Side-chain chemistry at the interface between a nanobody and a plant glutaredoxin

A binder at this site must cover exposed nonpolar side chains while accommodating the charged groups beside them, which are costly to remove from water. The target is a glutaredoxin from a flowering plant (Magnoliopsida), and the site combines a helical surface with neighboring loops and a tail rich in alanine and serine. All structures and binding effects described here are computed, and none has been measured.

The target sequence is MAMNKAKELVSTNPVVVFSKTSCPFCVKVKQLLNQLGAKYTTVELDTEKDGGEIQSALHEWTGQRTVPNVFIGGNHIGGCDKTTGMHQEGKLVPLLADAGAVASASASA

The starting nanobody is EVQLVESGGGLVQAGGSLRLFCAASGFTFSTAMMAWLRQAPGKRREWVALINSKGRILYAKSVKDRFTISRDNAKNTVSLQMNSLKPEDTAIYFCAKFSRIDGLPVLSWGQGTQVTVSS

In silico complex, binder last:
Amino acid sequence: MAMNKAKELVSTNPVVVFSKTSCPFCVKVKQLLNQLGAKYTTVELDTEKDGGEIQSALHEWTGQRTVPNVFIGGNHIGGCDKTTGMHQEGKLVPLLADAGAVASASASA
Amino acid sequence: EVQLVESGGGLVQAGGSLRLFCAASGFTFSTAMMAWLRQAPGKRREWVALINSKGRILYAKSVKDRFTISRDNAKNTVSLQMNSLKPEDTAIYFCAKFSRIDGLPVLSWGQGTQVTVSS
């Protein structure tokens, strides 16, 4: 049940951040996404009834047990270090745009 | 193999204009997301402008309303019109192709073209 819930969230939303409300690295990732104007869905595992089951499913699915656990365009990105590293390499904004997570203008505009 | 060749860089006075060109080969250009990035001395490489295969565009805040990205799928080229240039626009400019390998983002870019804006 938790595995299907995690996969459905990831497949139906451009960006999903599995998070805990008290996690400083989760805050850092959200701040970066906010600065970039990205749309993202947050799942706060420490407030979800089945948060522990979801986190265990994410670990089984992706190999990552920690939060933040970030997915963009249906693909597992990683945690805070991976996400910020992609930004520092110039890869994050193109990835967000490709997933439809940032607003863009038409070429004719 | 992917090849991206940038041209059009040079020295220009502040307030001036330059147009950069990127010739692309080795992939299906009409379906690719293309980008311009830049790297100033001592700074990280940063994205400047993006254009997807359907013509949707995104600009970095620092260049919005001054730079215009365009693509020509018939010629396999990407262009960057840069107006109202400022000294802080001085950088090596790279044309890039966005792709995914095993779901992970990969940028392929060329050798770059130097743009220098004097005060």

Residues are numbered sequentially along each chain, without an antibody numbering scheme. Every replacement is made in the binder, and each trial is compared with the best design so far, called the reference.

Trial 1 combines Leu50 to Met, Arg56 to Ile, Ile57 to Val and Phe98 to Met, and would seem to leave predicted affinity far lower. In the reference, Leu50 covers target Val93 and Pro94, Phe98 covers target Pro94, Leu95 and Asp98, and Arg56 and Ile57 lie along the tail. The variant cannot be placed reliably, so the loss cannot be traced to any one contact.

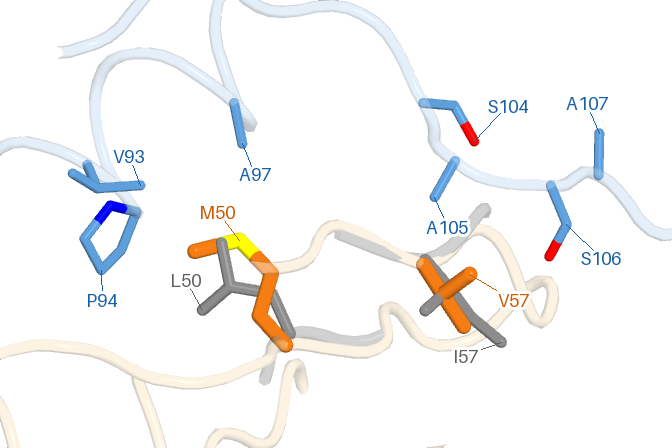
Ile57 to Val and Leu50 to Met, with old side chains in gray, new ones in orange, and target residues including Val93, Pro94 and Ala105 in blue. Throughout, dashed lines are the polar contacts of just the one model drawn; some don't hold up in repeat predictions, and the text doesn't count them.

In trial 2, Arg56 to Tyr with Val106 to Ser looks like an upgrade in computed binding. Where Arg56 in CDR2 only grazes the tail, tyrosine rests against target Ala97, Ala103 and Ser104 and hydrogen-bonds to the Val102 backbone. Binder Leu50 also reaches target Ala97, and Ile57 gains a backbone hydrogen bond to target Ser104. A flat ring with a polar tip plausibly suits these small residues, although Ser106, which brushes target Lys91, may contribute. Both replacements are carried forward.

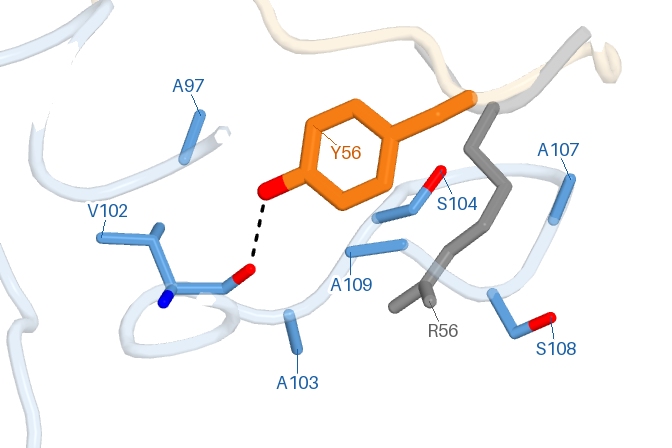
Arg56 to Tyr beside target Ala97, Val102, Ala103 and Ser104.

After Leu50 to Val and Leu107 to Met in trial 3, the binder is predicted to hold on far more loosely than the reference. Leu50 spans target Val93, Pro94 and Ala97, while Leu107 in CDR3 leans on target Lys91. The shorter valine may cover the nonpolar patch poorly, but no dependable complex emerges to show this.

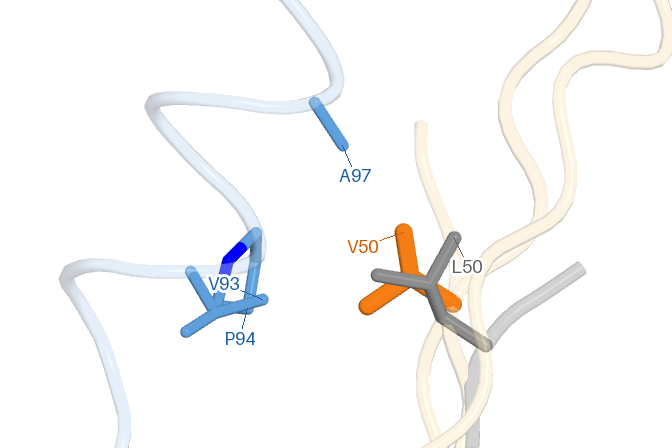
Leu50 to Val beside target Val93, Pro94 and Ala97.

Trial 4 makes Arg100 to Ile and Pro105 to Tyr, and the predicted consequence for complex formation is a large loss. Isoleucine cannot keep the salt bridge to target Asp98, and tyrosine may crowd the space that proline fills against target Met86, Lys91 and Leu95. With these CDR3 changes, the binder's position is uncertain.

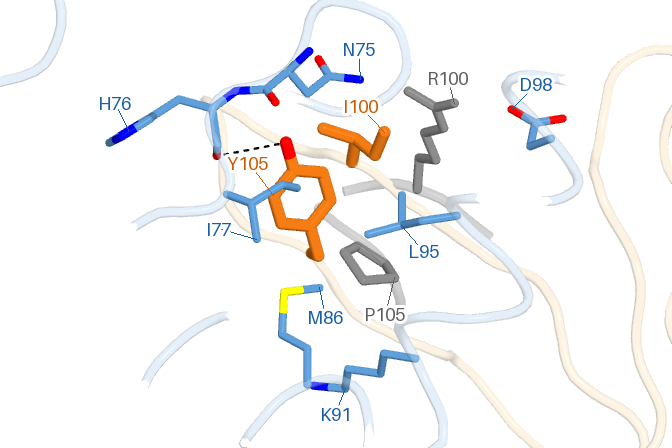
Pro105 to Tyr and Arg100 to Ile near target Met86, Lys91, Leu95 and Asp98.

For trial 5, with Leu50 to Asp, Leu58 to Ile, Phe98 to Pro and Pro105 to Leu, the computed binding verdict is strongly unfavorable. No credible arrangement is found. Likely liabilities include a carboxylate facing target Val93 and Pro94 and the removal of the aromatic ring that covers target Leu95.

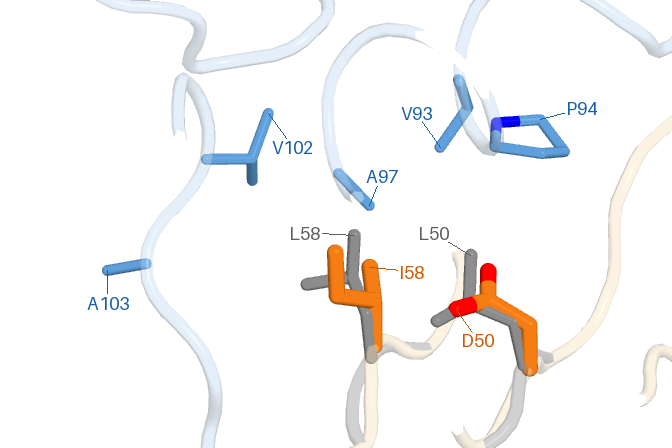
Leu58 to Ile and Leu50 to Asp, laid onto the earlier design's pose, near target Val93, Pro94 and Val102.

With Leu50 to Ile, Lys54 to Glu, Leu58 to Ile and Phe98 to Met in trial 6, affinity is expected to fall sharply, and the binding geometry is unresolved. Lys54 has no lasting target contact, and the other replacements all preserve nonpolar character. This suggests that hydrophobicity alone is insufficient, although the charge reversal could also matter.

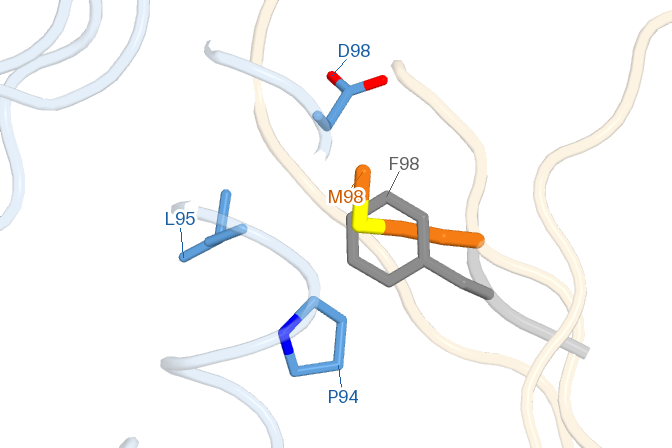
Phe98 to Met beside target Pro94, Leu95 and Asp98.

Trial 7 brings Tyr56 to Val, Leu58 to Tyr, Arg100 to Leu and Leu107 to Gln, which appear to leave modelled affinity much lower. The variant has no trustworthy placement. It gives up the ring lying against the tail and the charge paired with target Asp98, and adds bulk where Leu58 meets target Val102.

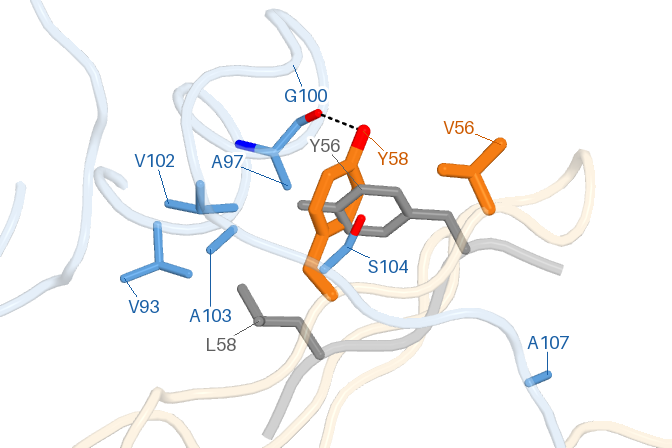
Leu58 to Tyr and Tyr56 to Val near target Ala97, Val102 and Ala103.

Checked computationally, Met33 to Ile, Phe98 to Tyr, Arg100 to Lys and Ile101 to Arg make trial 8 a severe downgrade. Ile101 makes no consistent contact, but Met33 in CDR1, Phe98 and Arg100 all converge on target Asp98. Altering them together may disrupt that cluster, though the variant's own contacts cannot be established.

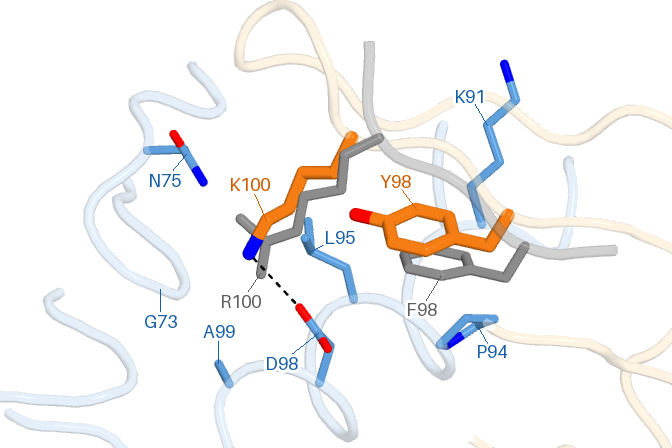
Phe98 to Tyr and Arg100 to Lys near target Pro94, Leu95 and Asp98.

Following Gly55 to Asn, Phe98 to Tyr, Gly103 to Tyr and Pro105 to Trp in trial 9, the predicted grip is far looser. Each replacement adds volume, including at glycines that only skim the target and at the proline seated against target Met86, Lys91 and Leu95. Crowding is a reasonable guess, since no well-defined complex results.

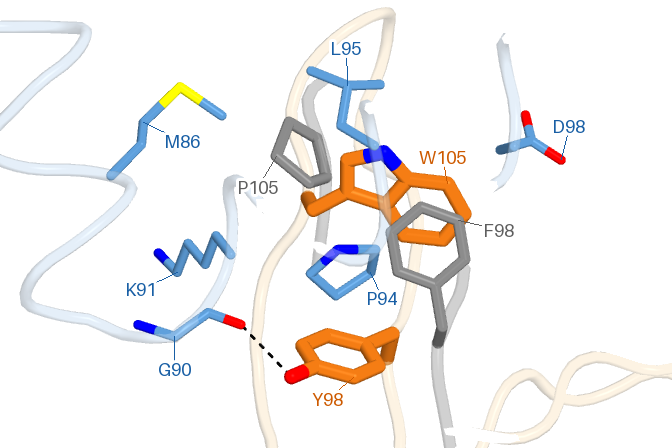
Pro105 to Trp and Phe98 to Tyr near target Met86, Lys91, Pro94 and Leu95.

Trial 10 makes Tyr56 to Arg, Ile57 to Thr, Arg100 to Lys and Ser106 to Asp, with essentially no consequence for predicted binding. The binder shifts, and positions 56 and 57 lose their hold on the tail. Lys100 keeps the salt bridge to target Asp98 and lies against Leu95, while binder Asp106 only brushes target Lys91. The contacts do not clearly explain why releasing the tail costs so little. The reference is retained.

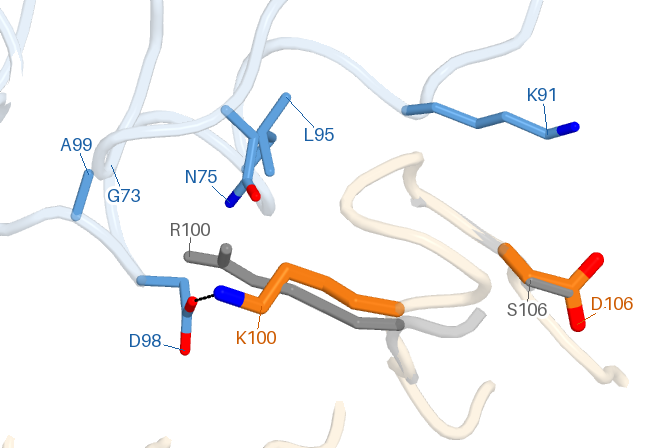
Arg100 to Lys and Ser106 to Asp near target Lys91, Leu95 and Asp98.

For trial 11, with Tyr56 to Arg, Leu58 to Ile, Tyr59 to His and Leu107 to Phe, the predicted binding verdict is strongly favorable. The binder shifts, and His59 pairs its backbone with those of target Ala105 and Ala107, where Tyr59 has no regular contact. Ile58 keeps target Val102 and adds Ala97 and Ser106, while Arg56 hydrogen-bonds to the target backbone at Val102 and Ala103. Position 107 exchanges target Lys91 for Pro94, and framework Trp47 reaches target Ala107 and Ala109.

Backbone pairing plausibly suits a tail with so little side-chain surface, and the gains apparently outweigh losses such as binder Leu50's contact with target Ala97. No single replacement can be credited, and all four enter the new reference.

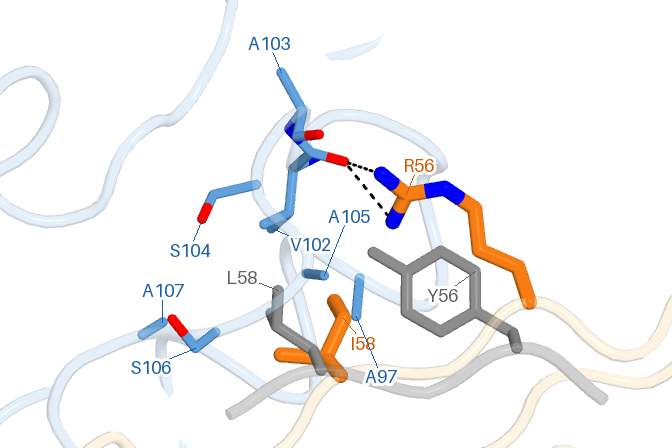
Tyr56 to Arg and Leu58 to Ile near target Ala97, Val102, Ala103 and Ser106.

It would seem that Met33 to Leu and Arg100 to Tyr, in trial 12, leave predicted affinity far lower. In the reference, Arg100 now hydrogen-bonds to target Asn75 and the Gly73 backbone as well as pairing with Asp98. Tyrosine still touches target Leu95 but reduces this polar network to a hydrogen bond with Asp98. Leu33 also loses methionine's contacts with target Pro94 and Ala97, so either replacement could be responsible.

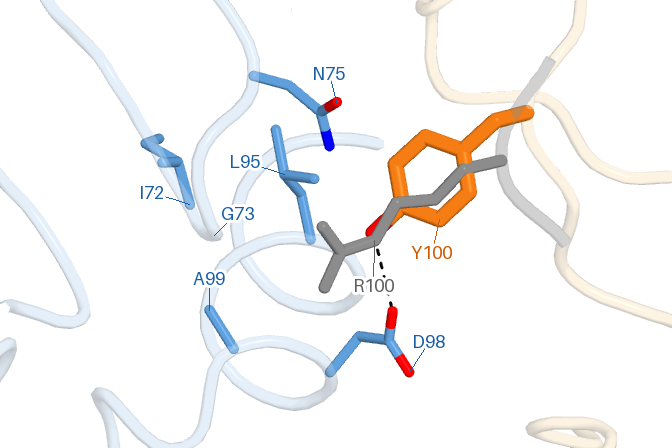
Arg100 to Tyr beside target Gly73, Asn75, Leu95 and Asp98.

In trial 13, His59 to Tyr with Arg100 to Lys looks like a downgrade in computed binding. Tyr59 loses the backbone pairing and merely grazes target Ser106. Lysine preserves the salt bridge but not the hydrogen bonds to target Gly73 and Asn75, perhaps because its amine cannot span as many partners as a guanidinium group. Binder Met33 also slips away from target Ala97 and Asp98.

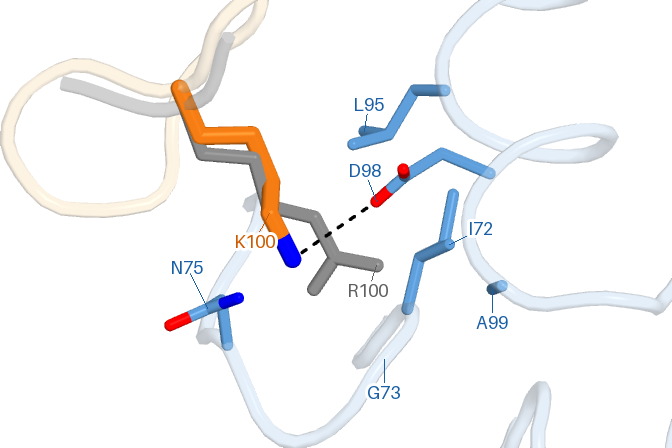
Arg100 to Lys beside target Gly73, Asn75, Leu95 and Asp98.

After Met33 to Asp, Arg56 to Lys, Ile57 to Leu and Arg100 to Lys in trial 14, the binder is expected to hold on much more weakly. Its placement is too doubtful for contacts to be assigned. Asp33 may repel target Asp98, and the lysines may fail to reproduce the arginines' hydrogen bonds.

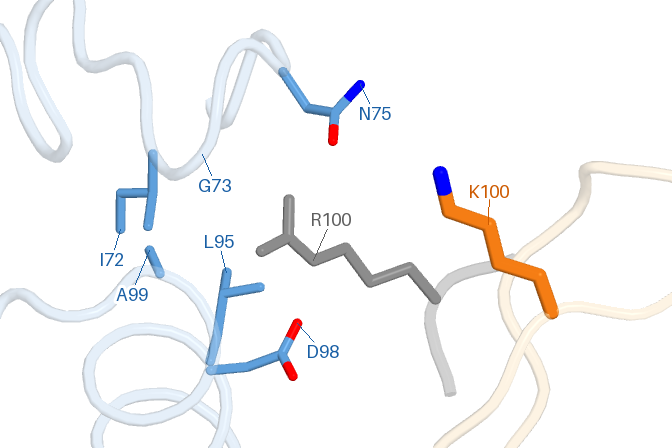
Arg100 to Lys, laid onto the earlier design's pose, near target Gly73, Asn75 and Asp98.

Trial 15 pairs Ile57 to Thr with Phe98 to Tyr, and the modelled consequence is a large loss of binding. Tyrosine meets target Pro94, Leu95 and Asp98, as phenylalanine does, and Thr57 gains a backbone hydrogen bond to target Ser104. However, binder Arg44 and Arg56 lose their hydrogen bonds to the target backbone. The local contacts do not explain the result, and the cost may be indirect.

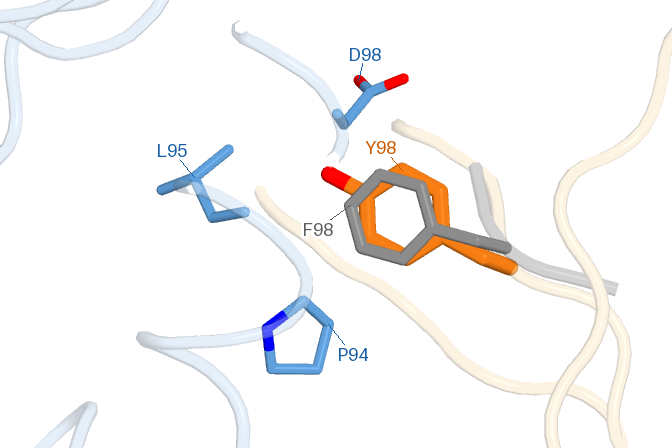
Phe98 to Tyr beside target Pro94, Leu95 and Asp98.

For Met33 to Ile and Ile58 to Tyr in trial 16, the computed verdict is strongly unfavorable, with no convincing bound arrangement. Both original residues touch target Ala97, and Ile58 also fits against target Val102 and Ser106. Branching at position 33 or a large ring at position 58 may spoil that fit.

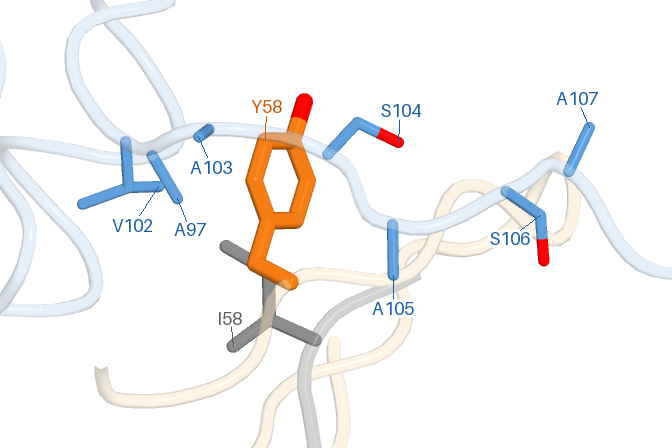
Ile58 to Tyr beside target Ala97, Val102 and Ser106.

Given Arg56 to Ser, Phe98 to Tyr, Arg100 to Lys and Gly103 to Leu in trial 17, affinity is predicted to drop steeply. The binder moves, and Leu103 comes to rest on target Asn75. Ser56 loses the hydrogen bonds to the tail, Tyr98 leaves target Leu95, and Lys100 keeps only its salt bridge. The new packing apparently cannot offset these losses.

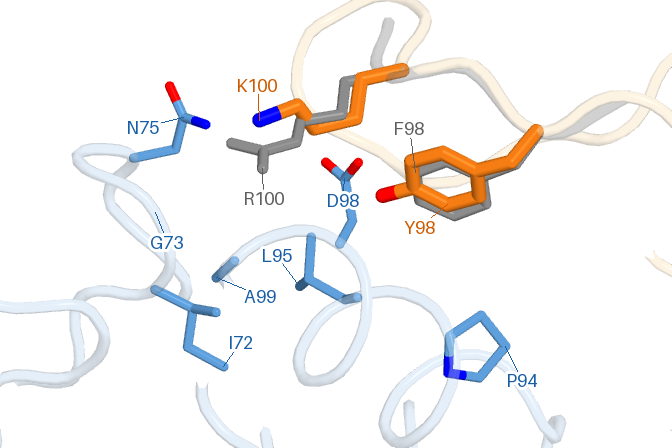
Arg100 to Lys and Phe98 to Tyr near target Asn75, Pro94, Leu95 and Asp98.

Trial 18 combines Leu50 to Met, Ile58 to Leu, Phe98 to Tyr and Arg100 to Ser, which seem to leave computed affinity far lower. The complex is poorly determined. Serine has neither the charge nor the reach of arginine, and the side chains covering target Pro94 from positions 50 and 98 change at the same time.

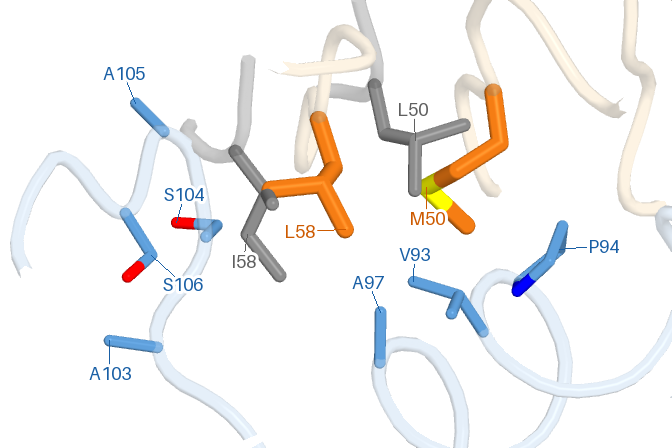
Ile58 to Leu and Leu50 to Met near target Val93, Pro94, Ala97 and Ser106.

Checked computationally, Arg56 to Val with Phe98 to Tyr in trial 19 is a major downgrade. Valine still touches target Ala103, but its side chain cannot hydrogen-bond to the tail, and binder Ile58 loses target Ala97 and Ser106. Tyr98 retains phenylalanine's partners. Binder Trp47 and Asn52 gain hydrogen bonds to the target backbone, which apparently do not compensate.

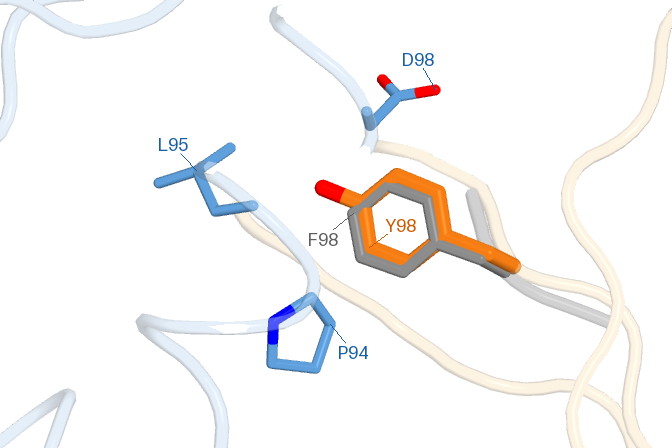
Phe98 to Tyr with target Pro94, Leu95 and Asp98.

The best design overall is that of trial 11. It differs from the start by Leu58 to Ile, Tyr59 to His, Val106 to Ser and Leu107 to Phe, position 56 having returned to arginine. It is predicted to bind far better than the starting nanobody, with moderate confidence in the modelled interface.

Its sequence is EVQLVESGGGLVQAGGSLRLFCAASGFTFSTAMMAWLRQAPGKRREWVALINSKGRIIHAKSVKDRFTISRDNAKNTVSLQMNSLKPEDTAIYFCAKFSRIDGLPSFSWGQGTQVTVSS

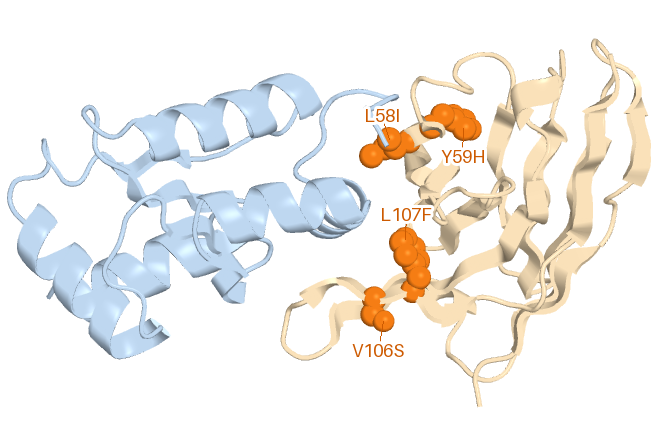
The whole final complex, with the target in pale blue, the binder in pale orange and side chains that differ from the start as orange spheres.

The predictions favor a binder that covers the target's helical surface, especially Pro94 and Leu95, with closely fitted nonpolar side chains: Met33, Trp47, Leu50, Phe98, Pro105 and Phe107. Beside this patch they favor arginine at position 100, which pairs with target Asp98 and also reaches Gly73 and Asn75. Lysine can keep the salt bridge and is tolerated in one combination, but does not reproduce the wider network. Along the target's tail, they favor a long hydrogen-bond donor at binder position 56, either arginine or tyrosine depending on its neighbors, an aliphatic residue at 58, and backbone pairing through His59 and framework Lys61.

The predictions argue against removing the positive charge at position 100, placing acids at 33 or 50, enlarging Pro105 or putting tyrosine at 58. Even conservative replacements of Met33, Leu50 and Phe98 appear only in designs predicted to bind far worse. Because every trial changes several residues, these preferences remain inferences from combinations.